# Fitting an antibody Fv to a Nocardioides anti-sigma factor antagonist

An alanine-rich helical surface gives a binder little to grip. Its side chains are short, most of its backbone polar groups are already paired, and nearby charges are costly to bury without a partner. This is the problem posed by a site on the anti-sigma factor antagonist from Nocardioides, where helices run into loops. The binder is an antibody Fv with a heavy and a light chain.

Target sequence, which may be one domain of the protein: MELDIARVGSELSPRGSVDLVSRQQLVDAGREVLAEHQSLTLNMKAVDFMDSVGLGALIELAKLASAAGGSLAVIEPSRSVHRLLTVTGLADAWPPAESPAEPPSDGGR

Starting design: VH: EVQLLESGGGLVQPGGSLRLSCAASGFTFSNYLMNWVRQAPGKGLEWVSSIDAKYGFTYYADSLKGRFTISRDNSKNTLYLQMNSLRAEDTAVYYCARREGRSIAIWGQGTLVTVSS VL: QSVLTQPPSASGTPGQRVTISCTGTSSDIRGFNYVSWYQQLPGTAPKLLIYGNNKRPSGVPNRFSGSKSGTSASLAISGLRSEDFADYYCGTLDITKANYVFGGGTRLEIK

In silico complex, binder last:
Amino acid sequence: MELDIARVGSELSPRGSVDLVSRQQLVDAGREVLAEHQSLTLNMKAVDFMDSVGLGALIELAKLASAAGGSLAVIEPSRSVHRLLTVTGLADAWPPAESPAEPPSDGGR
Amino acid sequence: EVQLLESGGGLVQPGGSLRLSCAASGFTFSNYLMNWVRQAPGKGLEWVSSIDAKYGFTYYADSLKGRFTISRDNSKNTLYLQMNSLRAEDTAVYYCARREGRSIAIWGQGTLVTVSS
Amino acid sequence: QSVLTQPPSASGTPGQRVTISCTGTSSDIRGFNYVSWYQQLPGTAPKLLIYGNNKRPSGVPNRFSGSKSGTSASLAISGLRSEDFADYYCGTLDITKANYVFGGGTRLEIK
């Protein structure tokens, strides 16, 4: 089944599975956000399954968001997503606990 | 005052290696994505590499073919570029630069690398 | 790899207005967003002149302005002065590859 992805501004809300079949759809949606915004928020409340390939998509998006001058945030991870992030040591990676504030800038906004 | 000071340039033979350093001061170095940009004599600007502040992600121009490695030491406020398997086309002034958002806002004065027999 | 095309040269007389174009050619660069412009005076390091398509950093005079439409961006310099003799580069992030890309540069001559 295809992944449904809702977007509001810089926030994406995927629904369904994030895996080999759907990963590119999620990455492409994130690129569209990052073309317009410095940061990307993924609300993963409705993601009922994610595997290591799906986690690779999140890592790719984090790298793109960092290049864009911002970051990736994962909010409201479902139980399935939170379990995978915990097992892989990434439960607090997006954003890191006590992340530095994004510095003030007159050069990139 | 924000300052970026490059060092380590010089004359090197093709196939050789060189390590560039950039000493940063006047800002919290660990908060900023940092860049190397080069300019061959009489030519335009070419982005070489970046390293982010948060995760240590590294980014490289495709033309480098894995020959260069960017790194940083936040405890020394220093950015590095390890250049291996140098070629004549790598001859350039190499700039250290601070990224702000999507722009390269603060530039050093550059260090010249000459690759010649 | 994405390519940003600029005219190799431009010229004007003191007091006139000149524009320098920057056109994206990669099929994968969408929106050509957040274009920056850099000024490089002879023998010096580049300096950020315009960011975010049309915004000026502190200290850049308002006679420098930027604009963007589709895959094309322009730098306009009004009231040309002899000190505006420089090379001008556009630049943007290619979000598809996370690569930064510069245009080839435009040498501005003041007659």
């Amino acid at each position: 089944m295809e992944l449904d992805i809702a977007r509001v501004g810089s926030e994406l809300s995927p629904r369904g599975s994030v895996d080999l079949v759907s990963r590119q759809q999620l990455v492409d949606a994130g690129r569209e956000v990052l073309a317009e915004h410095q940061s990307l928020t993924l609300n993963m409340k409705a993601v009922d399954f994610m595997d290591s390939v799906g986690l690779g998509a999140l890592i790719e998006l984090a790298k793109l968001a960092s290049a864009a001058g911002g970051s990736l945030a994962v909010i409201e991870p479902s139980r399935s997503v939170h379990r995978l992030l915990t097992v892989t040591g990434l439960a607090d990676a997006w954003p890191p606990a006590e992340s530095p504030a994004e510095p003030p800038s007159d050069g990139g906004r | 005052e924000v300052q970026l000071l490059e060092s380590g340039g010089g004359l090197v033979q093709p196939g050789g290696s060189l390590r560039l350093s950039c000493a940063a001061s006047g800002f919290t170095f660990s908060n900023y994505l940092m860049n190397w940009v080069r300019q061959a004599p009489g030519k335009g600007l070419e982005w070489v590499s970046s390293i982010d502040a948060k995760y240590g992600f590294t980014y490289y121009a495709d033309s480098l073919k894995g020959r260069f490695t960017i790194s940083r030491d936040n405890s020394k406020n220093t950015l590095y570029l390890q250049m291996n398997s140098l070629r004549a086309e790598d001859t350039a002034v190499y700039y250290c630069a601070r990224r702000e958002g999507r722009s390269i806002a603060i530039w050093g004065q550059g260090t010249l690398v000459t690759v010649s027999s | 790899q994405s390519v940003l095309t600029q005219p190799p040269s431009a010229s004007g007389t003191p007091g006139q207005r000149v524009t320098i174009s920057c056109t994206g050619t990669s099929s994968d660069i969408r929106g050509f967003n957040y274009v920056s412009w850099y000024q490089q005076l002879p023998g010096t390091a580049p300096k950020l002149l315009i960011y975010g398509n049309n915004k000026r950093p502190s200290g850049v005079p308002n006679r420098f302005s930027g604009s963007k439409s589709g895959t094309s961006a322009s730098l306009a310099i009004s009231g040309l002065r002899s000190e505006d003799f420089a090379d001008y580069y556009c630049g943007t992030l290619d979000i598809t590859k996370a690569n930064y890309v510069f245009g080839g540069g435009t040498r501005l001559e003041i007659k």

All structures and outcomes here are computed predictions, with no binding measurements behind them. Numbering runs sequentially along each chain and follows no antibody scheme. Each round makes one replacement in the baseline, meaning the best design so far, and is judged against it.

## Round 1: heavy L33I

Heavy L33I, in CDR-H1, comes out far behind in the prediction. Heavy Leu33 only grazes target Ser66 and Ala67, and with isoleucine the complex has no reliable placement. Such faint contacts do not explain the result. Isoleucine branches closer to the backbone, which may disturb the neighbouring binding loops.

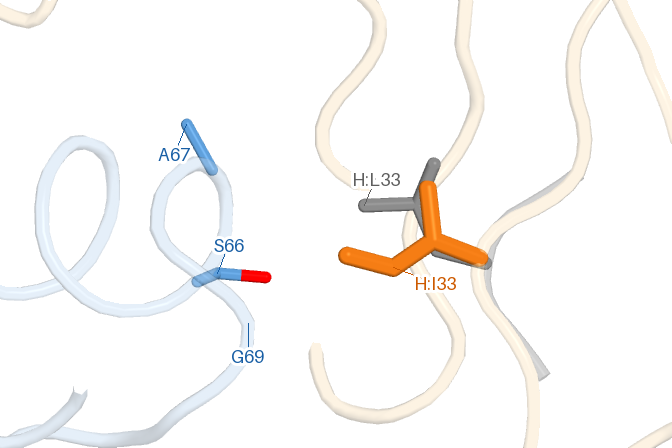
Heavy L33I near target Ser66, Ala67 and Gly69, with the old side chain gray, the new one orange and the target's residues blue. The close-ups each come from a single predicted structure, whose polar contacts are dashed; some don't hold up in repeat predictions, and the text doesn't count them.

## Round 2: heavy Y59Q

Heavy Y59Q, in CDR-H2, brings a large predicted loss. Heavy Tyr59 lies against target Lys63 and Ala67 and hydrogen bonds to their backbone. The glutamine variant yields no dependable pose. An amide can also form hydrogen bonds, but it probably cannot match a rigid ring that covers the helix while holding a hydroxyl in place.

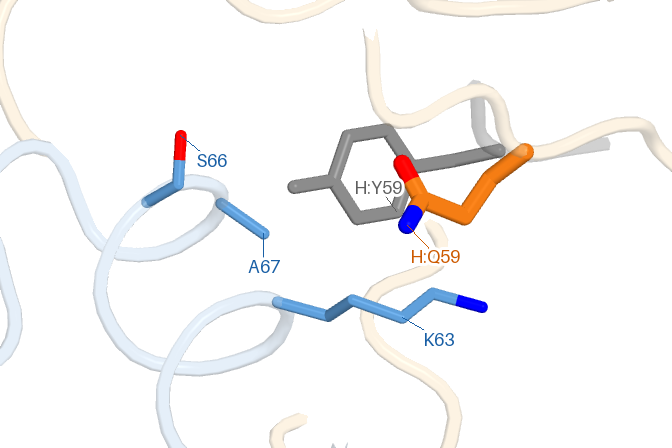
Heavy Y59Q beside target Lys63, Ser66 and Ala67.

## Round 3: heavy G101R

With heavy G101R, in CDR-H3, the design comes out behind in the prediction. Heavy Gly101 brushes target Gln38, Ala67, Ala68, Gly69 and Gly108. The arginine hydrogen bonds to target Gln38 and rests against it and Asp106. However, heavy Arg102 loses its bond to the backbone of target Ala68, and heavy Tyr32 leaves target Pro103. The added bulk seems to cost more in existing contacts than it earns in new ones.

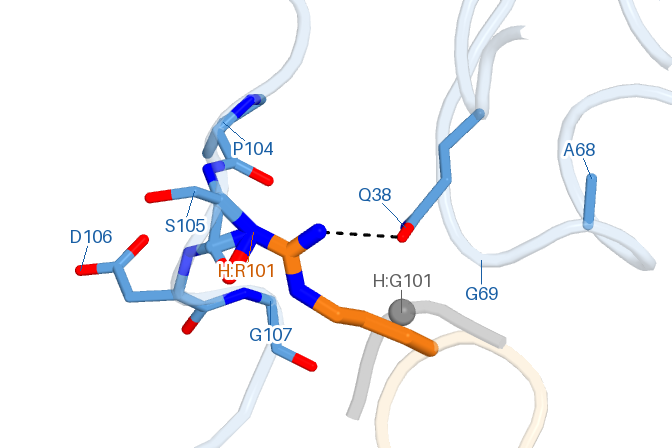
Heavy G101R among target Gln38, Ala68, Gly69 and Pro104 through Gly107.

## Round 4: heavy F57E

The prediction puts heavy F57E, in CDR-H2, far behind. Heavy Phe57 covers target Ala62 and Lys63, whereas the glutamate variant cannot be placed with confidence. A carboxylate might seem a natural partner for lysine, but much of a lysine side chain is hydrocarbon. Losing the broad ring that lies on this patch is the likely cost.

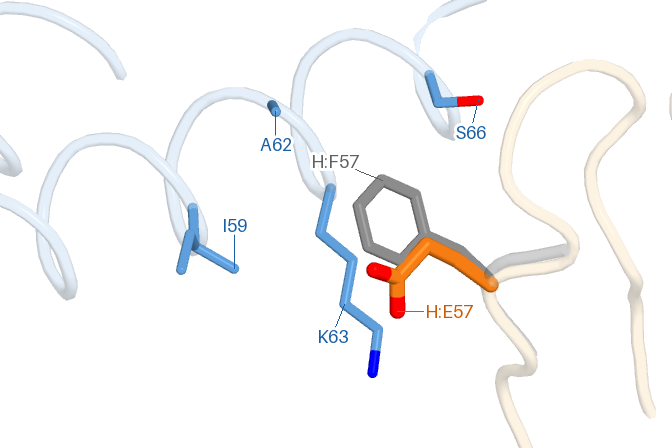
Heavy F57E, with the variant laid onto the earlier design's pose, near target Ile59, Ala62, Lys63 and Ser66.

## Round 5: heavy R102A

A large predicted loss follows heavy R102A, in CDR-H3. Heavy Arg102 hydrogen bonds to the backbone of target Leu34, His37 and Ala68, and also leans on Ala68. Helix ends expose carbonyl oxygens, which suit the donors of a guanidinium group. Alanine has neither the reach nor the donors, which plausibly explains why no convincing pose remains.

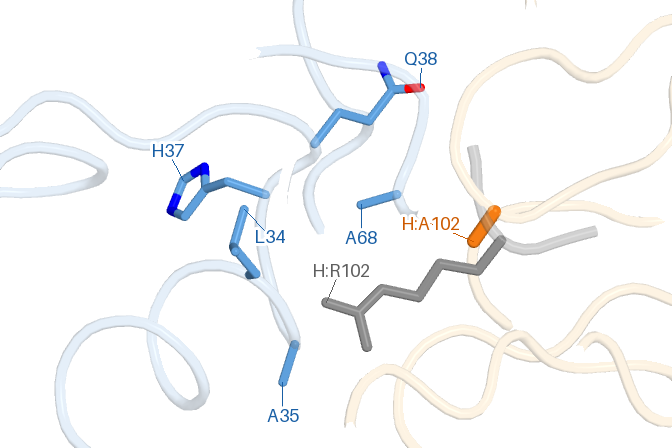
Heavy R102A beside target Leu34, Ala35, His37, Gln38 and Ala68.

## Round 6: light R30G

Light R30G, in CDR-L1, falls far behind in the prediction. Light Arg30 has only a glancing contact with target Ala35, yet the glycine variant has no settled position on the target. That contact does not account for the loss. Arginine may help through its charge, since the target helix nearby is acidic, or by supporting the loop's shape.

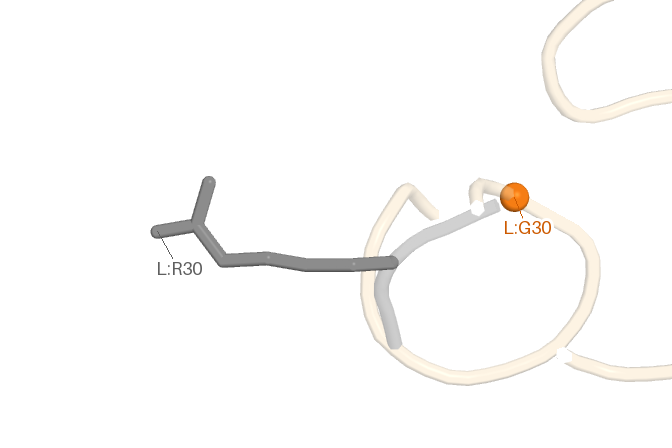
Light R30G, with the variant laid onto the earlier design's pose and no target residue close enough to be drawn.

## Round 7: heavy Y55F

Heavy Y55F, in CDR-H2, comes out ahead in the prediction and becomes the baseline. Heavy Tyr55 hydrogen bonds to the backbone of target Ala93 and sits against Trp94 and Pro96. Phenylalanine, lacking the hydroxyl, rests on target Ala93 and Trp94. The pose shifts, and heavy Lys54 takes over the bond to the target Ala93 backbone.

Heavy Tyr32 loses its packing with target Pro103, as does light Asn33 with target Ala35. The gain may come from a better division of labour, with the ring serving the nonpolar patch and its neighbour satisfying the backbone.

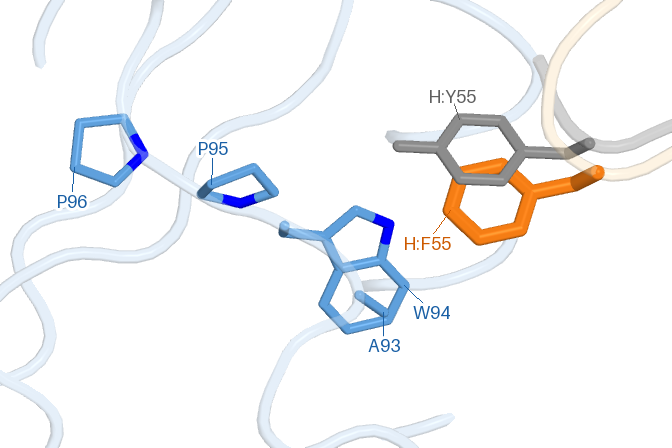
Heavy Y55F next to target Ala93, Trp94, Pro95 and Pro96.

## Round 8: heavy R98P

Heavy R98P, at the base of CDR-H3, gives a predicted loss against the new baseline. Neither residue touches the target consistently, so the contacts offer no explanation. Proline restricts the backbone and removes its amide hydrogen, which could alter how the loop presents heavy Arg99 and Arg102.

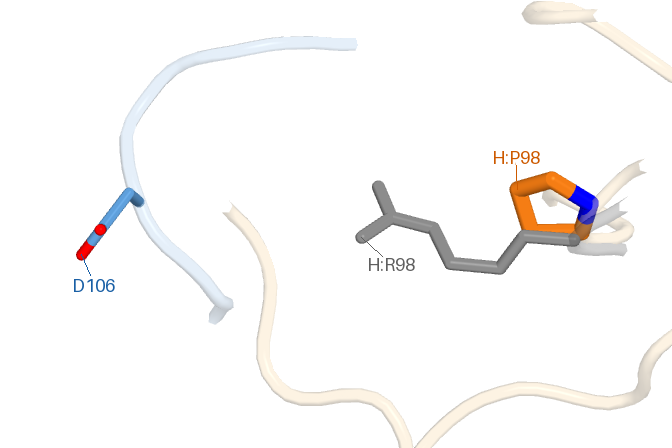
Heavy R98P with target Asp106.

## Round 9: light R30Y

Light R30Y leaves the design behind in the prediction. In the current baseline, light Arg30 forms a salt bridge with target Glu32. Tyrosine gives this up and settles against target Ala35. Together with the glycine result, this suggests that a positive charge suits the position better than a neutral residue, small or large.

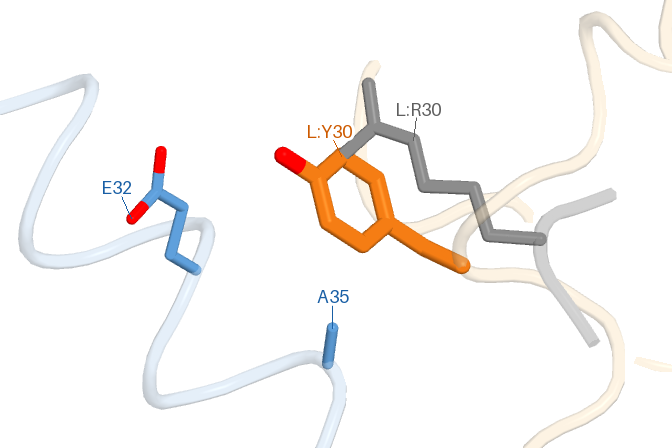
Light R30Y near target Glu32 and Ala35.

## Round 10: light L93V

Light L93V, in CDR-L3, is a predicted gain and joins heavy Y55F in the baseline. Light Leu93 contacts target Ala67 and Ala68, while the shorter valine keeps only Ala67. The pose shifts, and light Ile95 now reaches target Ala68. Trimming one side chain appears to let its neighbour fit more closely against this low-lying surface.

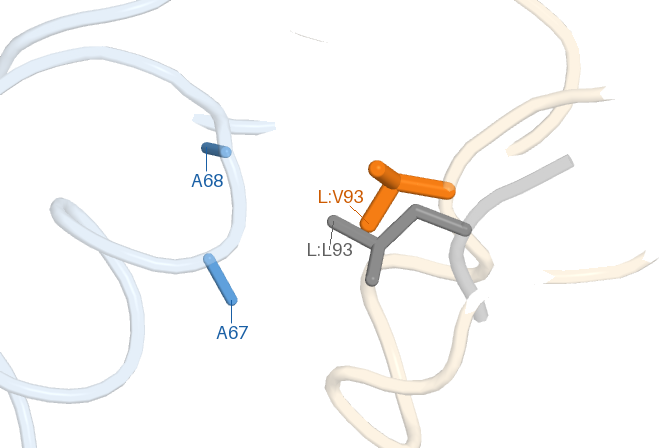
Light L93V beside target Ala67 and Ala68.

## Round 11: heavy R99Y

For heavy R99Y, in CDR-H3, the predicted loss is large. Heavy Arg99 hydrogen bonds to the backbone of target Ala67, and tyrosine keeps such a bond while adding packing there. Heavy Lys54 also gains packing with target Ala93, and light Asn33 gains a bond to the backbone of target Ala35. These richer contacts do not explain the outcome. Arginine's charge may matter near the carbonyls at the helix end.

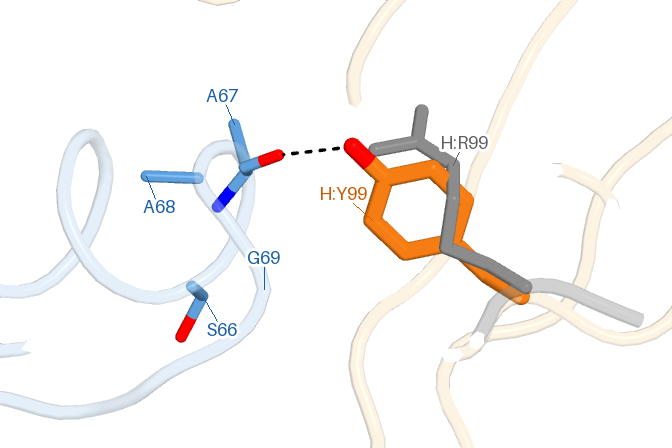
Heavy R99Y near target Ser66, Ala67, Ala68 and Gly69.

## Round 12: heavy K54Q

Heavy K54Q, in CDR-H2, comes out behind in the prediction. Heavy Lys54 holds the bond to the target Ala93 backbone that it acquired in round 7. Glutamine makes only a faint contact with that residue, and the pose shifts. The shorter, neutral side chain seems less able to reach and hold the backbone.

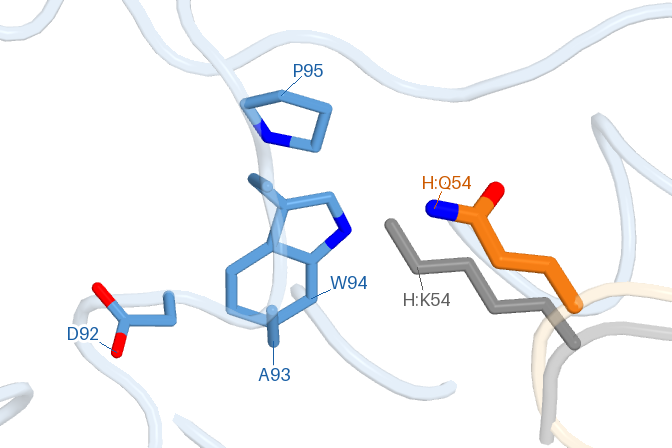
Heavy K54Q next to target Asp92, Ala93, Trp94 and Pro95.

## Round 13: heavy T58G

The result of heavy T58G, in CDR-H2, is a large predicted loss. Heavy Thr58 uses its own backbone to hydrogen bond with target Lys63, and glycine scarcely meets that residue. Glycine has the same backbone groups, so threonine's contribution is probably to hold the strand in shape between heavy Phe57 and Tyr59.

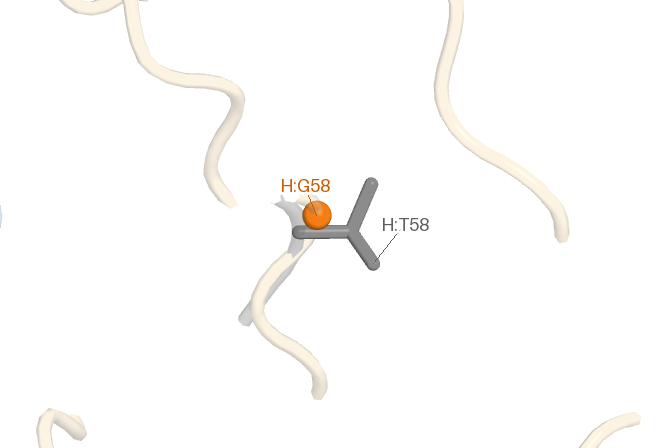
Heavy T58G, with no target residue close enough to be drawn.

## Round 14: heavy F57L

Heavy F57L lands far behind the baseline in the prediction. Heavy Phe57 now spans target Ile59 as well as Ala62 and Lys63, and the leucine variant finds no trustworthy pose. Leucine is nonpolar, so the earlier glutamate result is unlikely to reflect charge alone. The ring's size and flatness appear to matter.

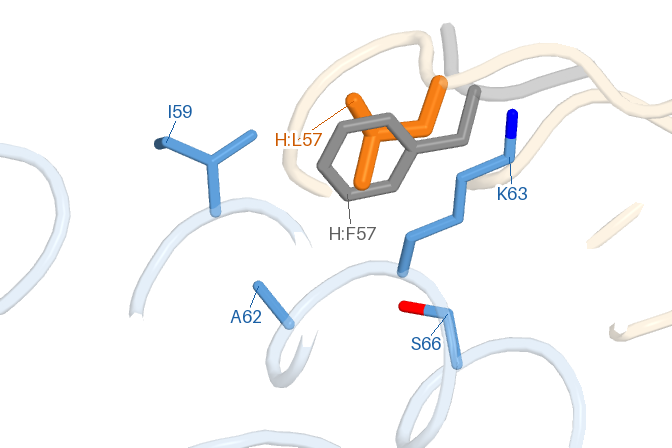
Heavy F57L near target Ile59, Ala62, Lys63 and Ser66.

## Round 15: heavy F57V

Heavy F57V also produces a large predicted loss. Valine is shorter still, and the ring's packing with target Ile59, Ala62 and Lys63 gives way to an uncertain placement. Glutamate, leucine and valine all lack a broad aromatic face, which is the simplest reading of their shared outcome.

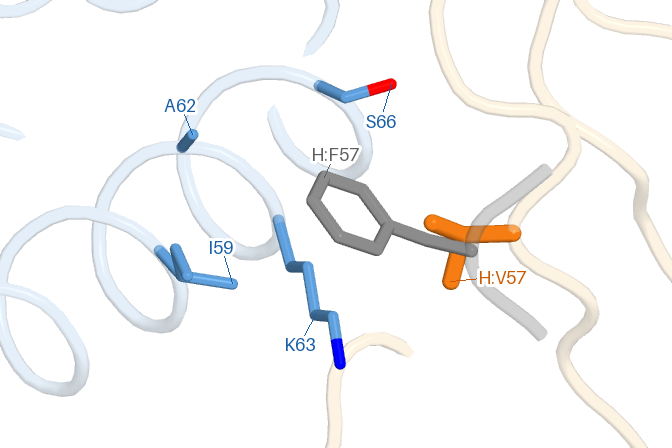
Heavy F57V near target Ile59, Ala62, Lys63 and Ser66.

## The resulting design

The best design carries heavy Y55F and light L93V. It comes out far ahead of the start in the prediction, and its modelled interface is moderately confident.

Final sequence: VH: EVQLLESGGGLVQPGGSLRLSCAASGFTFSNYLMNWVRQAPGKGLEWVSSIDAKFGFTYYADSLKGRFTISRDNSKNTLYLQMNSLRAEDTAVYYCARREGRSIAIWGQGTLVTVSS VL: QSVLTQPPSASGTPGQRVTISCTGTSSDIRGFNYVSWYQQLPGTAPKLLIYGNNKRPSGVPNRFSGSKSGTSASLAISGLRSEDFADYYCGTVDITKANYVFGGGTRLEIK

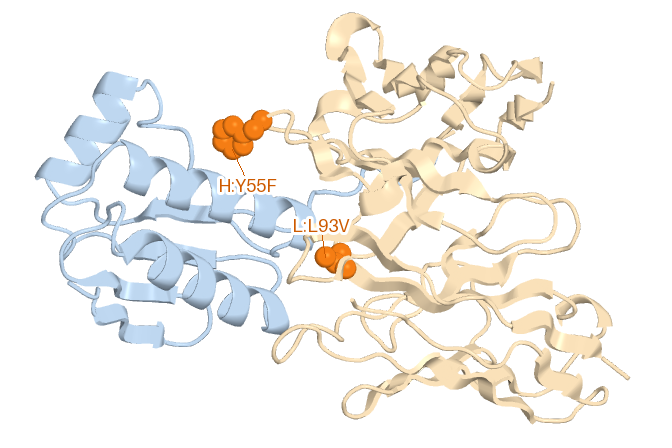
The whole final complex, with the target pale blue, the binder pale orange and the side chains that differ from the start as orange spheres.

## What this target wants from a binder

Along the target helix from Ile59 to Ala67, the predictions favor aromatic rings at heavy 57 and 59, with heavy Thr58 between them. At the helix ends they favor arginine at heavy 99 and 102, bonding to the target backbone. At target Ala93 and Trp94, the preferred pairing is a nonpolar ring at heavy 55 and a long, charged donor at heavy 54.

On the light chain, they favor arginine at 30 and a compact valine at 93, with light Ile95 lying against target Arg31, Leu34, Leu64 and Ala68. Heavy Asp52 bonds to target Ser66 and light Tyr34 to the backbone of target Glu36, though neither is tested by a replacement.

The predictions argue against trading these rings for non-aromatic side chains, removing these positive charges or adding bulk at heavy Gly101. They also discourage isoleucine at heavy 33, glycine at heavy 58 and proline at heavy 98, where loop shape may be at stake. Extra contacts alone are a poor guide on this surface, where both predicted gains come from making a side chain slightly smaller.